Mutations in a minibinder modelled against a Streptomyces pyrroline-5-carboxylate reductase family protein

The starting design was an 87-residue minibinder against a pyrroline-5-carboxylate reductase family protein from an unclassified Streptomyces. Its first strand paired with a target strand, while its second helix lay across a largely hydrophobic surface alongside. All structures, and whether each change helped or hurt binding, were computed and not checked by experiment.

Target sequence: MGVIALFGAGEMGEALLAGLVRSGHEPAGILVVEPRAEHAQRLREEYGITTAPARKAAEPAETVLIVVRPQDVPGLLAAIAPHLRPDCLLVSGRPASRRD

Starting design: MEIRARLRNSVTISLRFDPDENEFELRVNRDGREKERRVRAPRSRDPKDYFKQLKEALEEIAGPDLSPSKIEALALILAIFILLVLA

Folding the sequences together gives this model.
């Protein structure tokens, strides 16, 4: 079972996490990167996943799911790209159209 | 809504919802060559129903580029994204 590293546990990130767990993906195979300690604690308790620093999540990941703020994406990619597996699948979601 | 996946910067996979046709457009671009597969949106709210259709579509157009485990992971992620957008 491949490791999924989820970067960003805001509203969309947590919804994706909940969906992955509800759909039967093994929580032990999900590493979540959430720097806010209280939020990280709640995610561990609620979903049974592991939280980890960015590098530790990126190194074992077969799939990286990026749901951080758009302004944070370039810095995150620069930080983790050297540590990604050569065949890692990099997934990002964004609205095709937005409403404010 | 657009979801994008990249492998080795040479393969890009994207999913878009077409509300006029009630279909999802799944596209794979590999080194400038593009394949497209349209998948009818099921009426179910169970991500497993979307997963099966997306997995089959991904196997058809991205099978040579993605391992079976990556296809499964991506299909599940896409199914969840679709349900979040439609909800």

Each design was built from and compared with the working design, the best up to that point. Mutations always refer to the binder, and target residues are identified as such.

The first design combined Arg4Lys, Lys70Asp, Leu74Ser and Phe81Glu. Arg4 paired through its backbone with target Ser92. On the second helix, Lys70 formed salt bridges with target Glu62 and Asp87, Leu74 touched target Leu89 and Val91, and Phe81 met target Met12 and Leu16. The design ranked far worse and could not be placed reliably. An acid facing two acids, together with polar groups on a hydrophobic face, probably disrupted the interface.

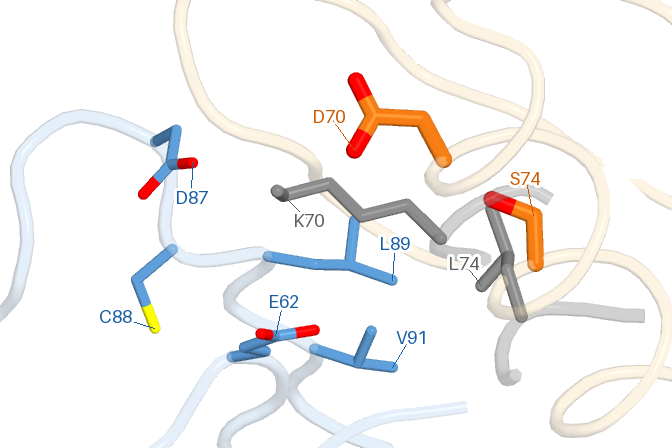
Lys70Asp and Leu74Ser near target Glu62, Asp87, Leu89 and Val91, with old side chains gray, new ones orange and target residues blue. Only one of the repeated predictions is pictured each time, with dashes for its possible hydrogen bonds; the text counts only contacts that most of the models share.

Ile3Val, Ala5Arg, Arg6Trp and Arg8His altered the first strand and adjoining loop. Ile3 grazed the target strand, Ala5 faced target Leu89 and Val91, Arg6 paired with target Leu90, and Arg8 touched target Pro86. A weaker binder was predicted. Trp6 paired with target Cys88 instead, and the backbone bonds at binder positions 2 and 4 disappeared. The strand had apparently slipped, perhaps because arginine fitted poorly in alanine's hydrophobic site.

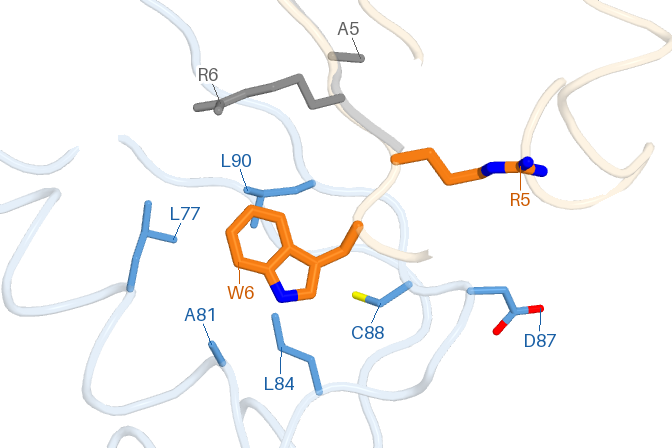
Arg6Trp and Ala5Arg near target Ala81, Leu84 and Cys88, with the old binder overlaid on the new pose.

Next came Arg16Glu, Ser69Asn and Phe81Ile. Arg16, on the second strand, brushed target Ala96, Ser69 hydrogen-bonded to target Glu62, and Phe81 covered target Met12 and Leu16. The ranking was essentially unchanged, and the starting design was retained. Glu16 and Asn69 made no lasting contact and Ile81 reached only target Leu16, suggesting that the lost interactions mattered little.

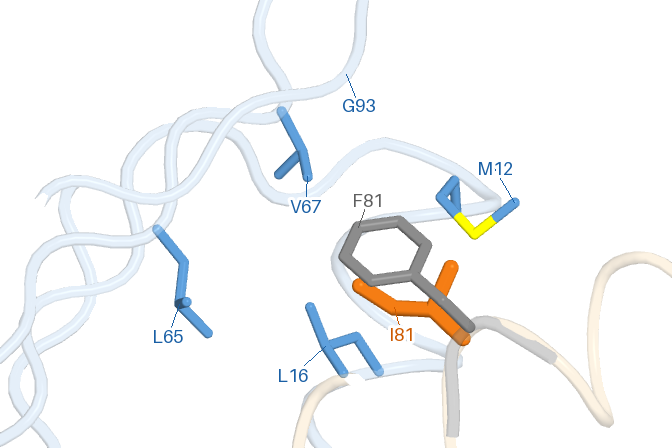
Phe81Ile near target Met12 and Leu16.

Ile77Leu, Ile80Phe and Leu84Val reshaped the second helix, where Ile77 touched target Leu65, Ile80 target Leu16, Gly19 and Leu20, and Leu84 target Ala15 and Leu16. This design ranked much worse. No dependable binding arrangement emerged although all three positions stayed hydrophobic, so side-chain shape probably mattered.

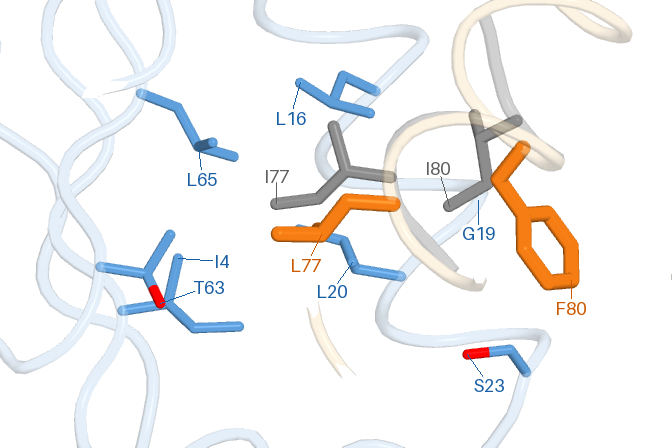
Ile80Phe and Ile77Leu near target Leu16, Gly19, Leu20 and Leu65.

Leu7Lys, Pro47Val and Lys70Gln followed. Leu7 rested on target Asp87, Pro47 on the first helix grazed target Ser23, and Lys70 bridged target Glu62 and Asp87. The result ranked better and became the working design. Lys7 and Val47 kept the old contacts, while Gln70 hydrogen-bonded to the backbones of both target acids. Binder Leu66 and Ala73 gained contacts with target Leu89 and Ile4, respectively. Closer seating of the helix may have outweighed the lost salt bridges.

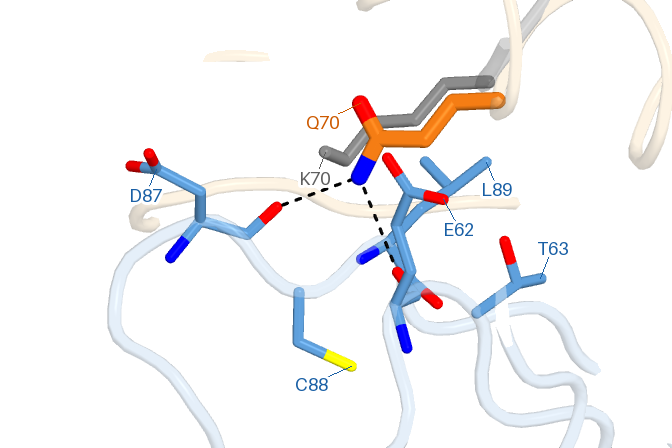
Lys70Gln near target Glu62, Asp87 and Leu89.

Ile3Thr and Ile80Tyr replaced one isoleucine that skimmed the target strand and another lying against target Leu16, Gly19 and Leu20. The design was expected to be a much weaker binder. Thr3 lost steady contact, Tyr80 retained only target Gly19, and Ala73 left target Ile4. As with phenylalanine earlier, the ring may have been too large to fit between the helices.

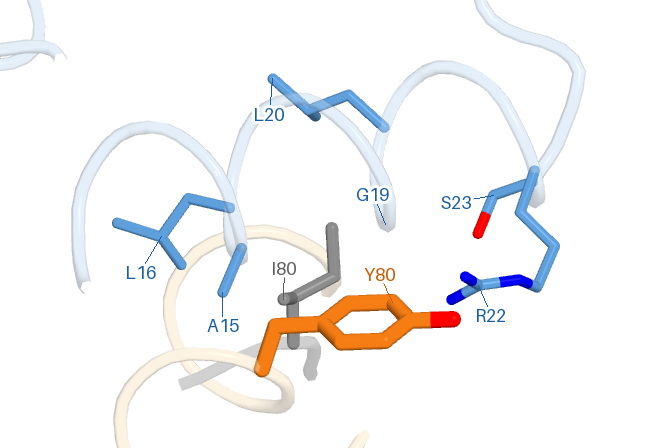
Ile80Tyr near target Leu16, Gly19 and Leu20.

Another design carried Met1Leu, Arg4Ser, Gln70His and Leu84Ile. Met1 brushed target Arg94, Arg4 paired with target Ser92, Gln70 bonded to target Glu62 and Asp87, and Leu84 met target Ala15 and Leu16. It ranked worse. Those contacts survived, and Ser4 added a hydrogen bond to target Ser92, but Leu66 and Ala73 lost their packing against target Leu89 and Ile4. The helix may have shifted.

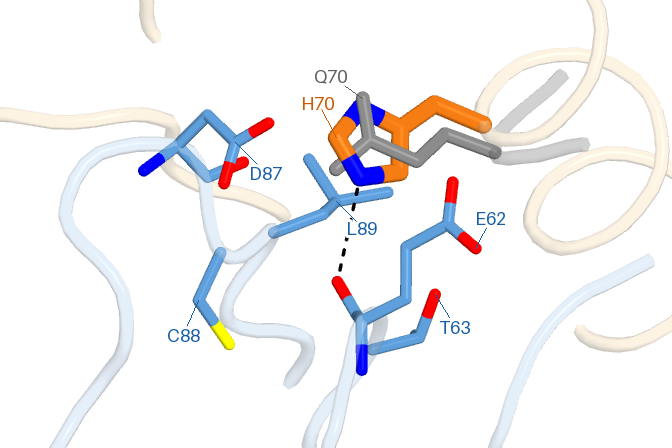
Gln70His near target Glu62, Asp87 and Leu89.

Met1Tyr, Leu66Phe and Leu84Met changed a terminal residue near target Arg94, a loop residue on target Leu89, and a helix residue on target Ala15 and Leu16. The ranking was far worse. Phe66 and Met84 kept their partners, but Ala5 lost target Val91, Ala73 lost target Ile4, and Gln70 lost its bond to target Glu62. The new side chains possibly pushed their neighbours out of position.

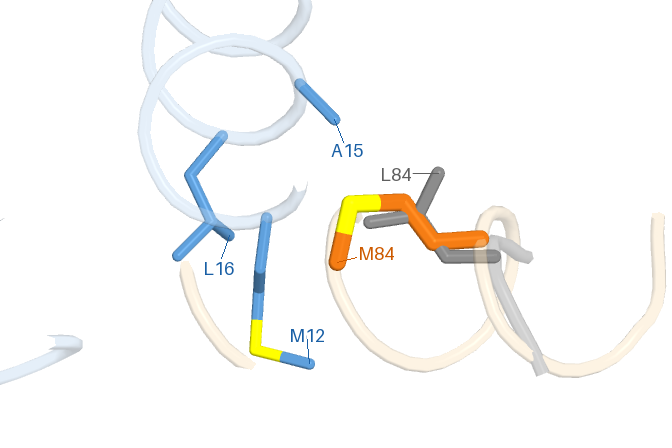
Leu84Met near target Met12, Ala15 and Leu16.

Arg6Ser, Arg30His, Leu76Arg and Phe81Ala were made together. Arg6 paired with target Leu90, Arg30 on the third strand had no steady partner, Leu76 touched target Leu20 and Ser23, and Phe81 target Met12 and Leu16. Expected to be a stronger binder, this became the working design. Ser6 preserved the backbone pairing, and Ala81 only grazed target Leu16. Arg76 kept leucine's contacts and hydrogen-bonded to the backbone of target Ser23. Its long stem and polar tip plausibly suited this edge of the hydrophobic surface, although its effect was not isolated.

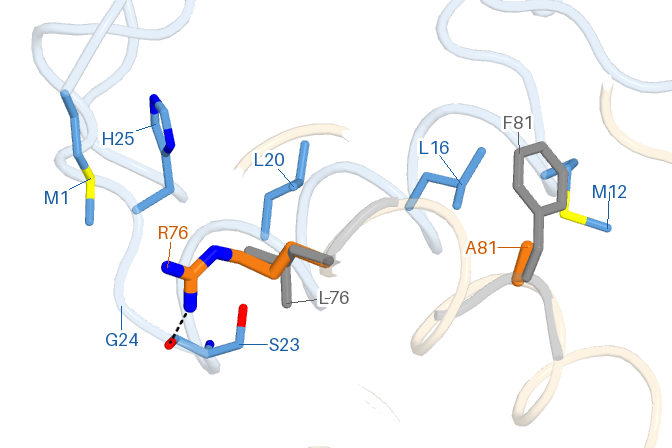
Leu76Arg and Phe81Ala near target Met12, Leu16, Leu20 and Ser23.

Leu66Ile and Gln70Met altered two residues on target Leu89, with Gln70 also bonding to the backbones of target Glu62 and Asp87. The pair ranked far worse. Ile66 scarcely reached target Leu89, and Met70 stayed packed but, lacking an amide, lost both hydrogen bonds. Either loss could have been responsible.

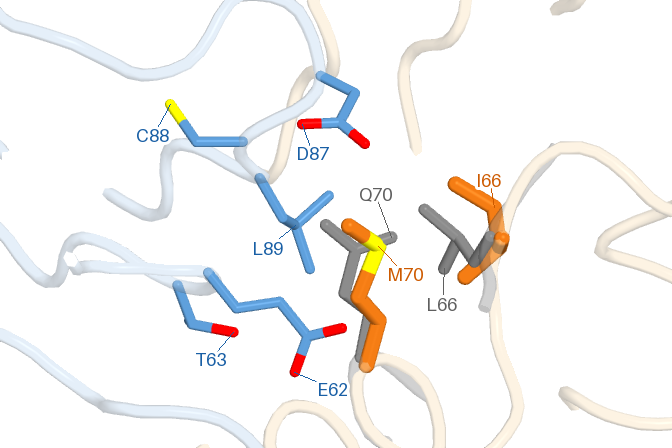
Gln70Met and Leu66Ile near target Glu62, Asp87 and Leu89.

Phe17Arg changed a second-strand residue outside the interface, and Leu74Ile a residue against target Leu89 and Val91. Binding was predicted to weaken. Ile74 kept both partners and Arg17 gained none, so the contacts did not explain the result.

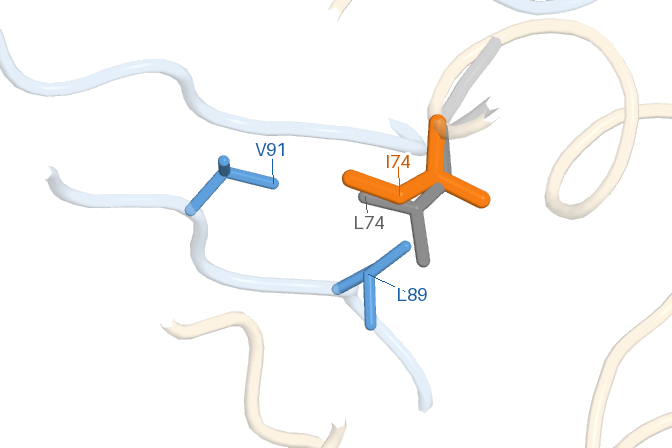
Leu74Ile near target Leu89 and Val91.

Ile3Val and Leu66Lys came next. Ile3 lightly touched target Val91, Ser92 and Gly93, and Leu66 leaned on target Leu89. This design ranked much worse, yet the contacts were unchanged. Placing a charge against the target leucine was one possible cause.

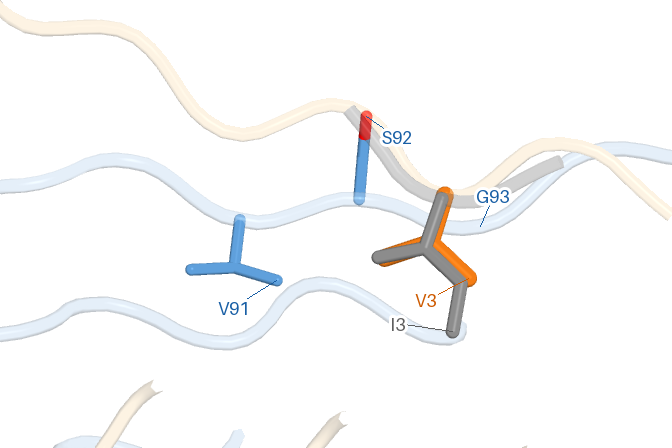
Ile3Val near target Val91, Ser92 and Gly93.

Arg76Tyr, Ile80Val and Leu84Thr all faced the target helix. Arg76 bonded to target Ser23, both Arg76 and Ile80 touched target Leu20, and Leu84 covered target Ala15 and Leu16. A far weaker binder was expected. Tyr76 lacked the hydrogen bond, neither it nor Val80 reached target Leu20, and Thr84 merely brushed target Met12. Packing had probably thinned too much along the helix.

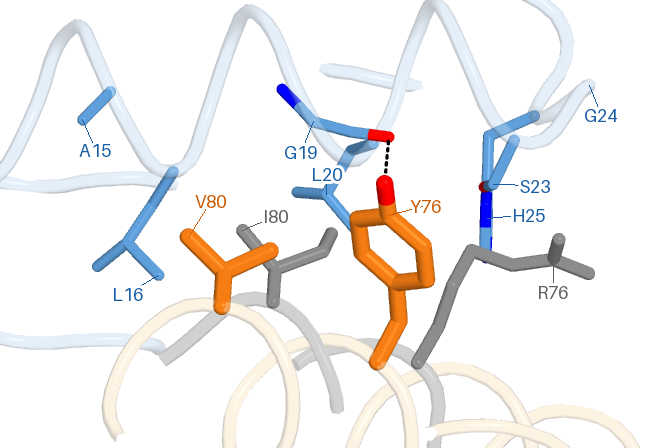
Arg76Tyr and Ile80Val near target Leu16, Leu20 and Ser23.

Ile80Val was then combined with Pro42Lys. Ile80 touched target Leu16, Gly19 and Leu20, whereas Pro42, in a loop, had no stable contact. The combination ranked better and became the working design. Val80 gave up target Leu20 and Lys42 stayed free, but Arg8, Val47 and Arg76 gained packing against target Asp87, Ser23 and His25, respectively. A small resettling may have helped, and the preceding loss seemed more likely to involve Tyr76 or Thr84.

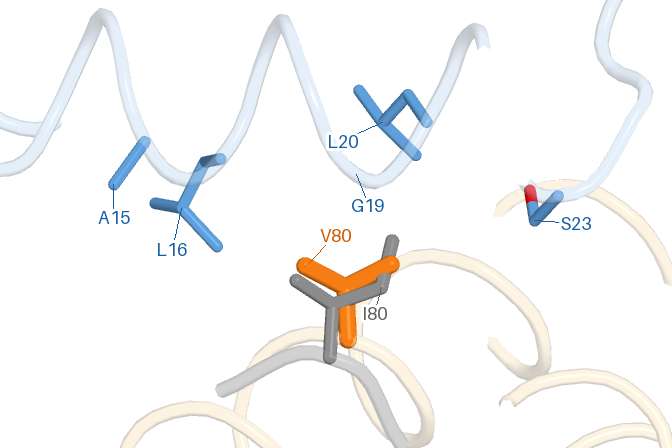
Ile80Val near target Leu16, Gly19 and Leu20.

Ser6Thr accompanied the reversion Val80Ile. Ser6 paired with target Leu90, and Val80 sat on target Leu16 and Gly19. The design ranked about equally and was not adopted. Thr6 kept the pairing and Ile80 regained target Leu20, while Ala73 lost target Thr63 and Arg76 lost target His25. Valine and isoleucine thus seemed similarly acceptable.

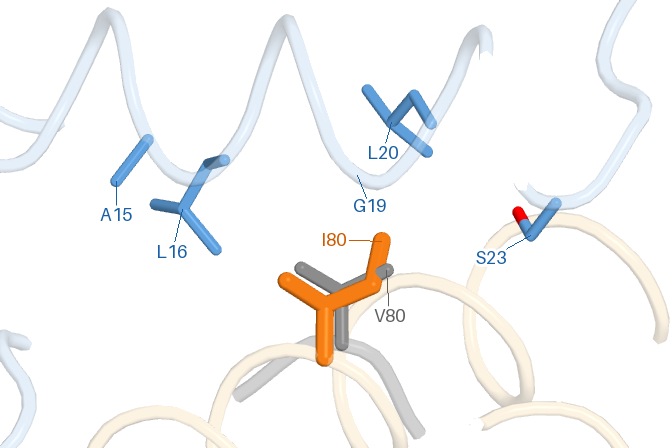
Val80Ile near target Leu16, Gly19 and Leu20.

Leu15Phe and Glu72Asp changed a second-strand residue without steady target contact and a helix residue that grazed target Met1. The prediction was for a stronger binder, and both mutations were kept. Phe15 remained off the interface, and Asp72 lightly touched target Met1 and His25. Val47, Lys48 and Arg76 gained contacts with target Arg22, Ser23 and Gly24, respectively, suggesting an indirect effect on how the binder's helices sat.

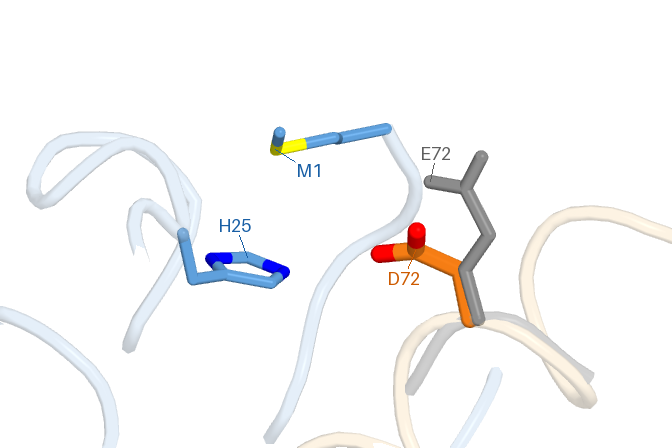
Glu72Asp near target Met1 and His25.

Ala73Glu, Leu74Ala, Ile77Val and Val80Ile altered the middle of the second helix. Ala73 touched target Ile4 and Thr63, Leu74 target Leu89 and Val91, Ile77 target Leu65 and Val91, and Val80 target Leu16 and Gly19. The design ranked far worse and sat differently on the target. Glu73 lost target Thr63, and neither Ala74 nor Val77 reached target Val91. Crowding in a charge while trimming hydrophobic side chains probably unseated the helix.

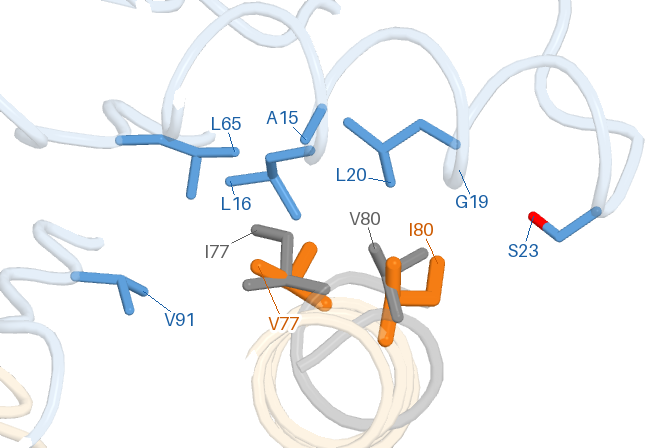
Val80Ile and Ile77Val near target Leu16, Leu20, Leu65 and Val91.

The best design overall carried Arg6Ser, Leu7Lys, Leu15Phe, Arg30His, Pro42Lys, Pro47Val, Lys70Gln, Glu72Asp, Leu76Arg, Ile80Val and Phe81Ala. It ranked far better than the starting design, and its interface was predicted with confidence.

Final design: MEIRASKRNSVTISFRFDPDENEFELRVNHDGREKERRVRAKRSRDVKDYFKQLKEALEEIAGPDLSPSQIDALARILAVAILLVLA

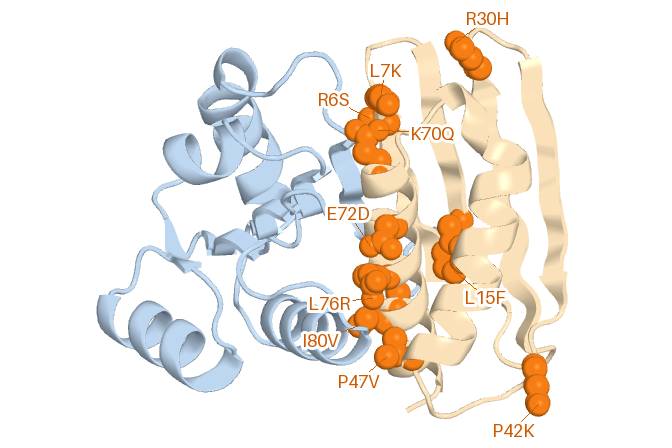
The final complex, with the target pale blue, the binder pale orange and side chains that differ from the start as orange spheres.

Taken together, the predictions favored a binder strand whose positions 2, 4 and 6 paired with the backbone of target Arg94, Ser92 and Leu90, with a small alanine at position 5. They favored a hydrophobic face built from binder Leu66, Ala73, Leu74, Ile77, Leu84 and valine or isoleucine at 80, while position 81 needed no large side chain. At the edges they preferred side chains able to hydrogen-bond to the target backbone, namely glutamine at 70 and arginine at 76. Because mutations came in groups, individual effects remained inferences, but the rankings argued against aromatic rings at binder position 80, charges at 5, 66 or 73, aspartate or methionine at 70, and smaller or polar replacements at 74 and 84.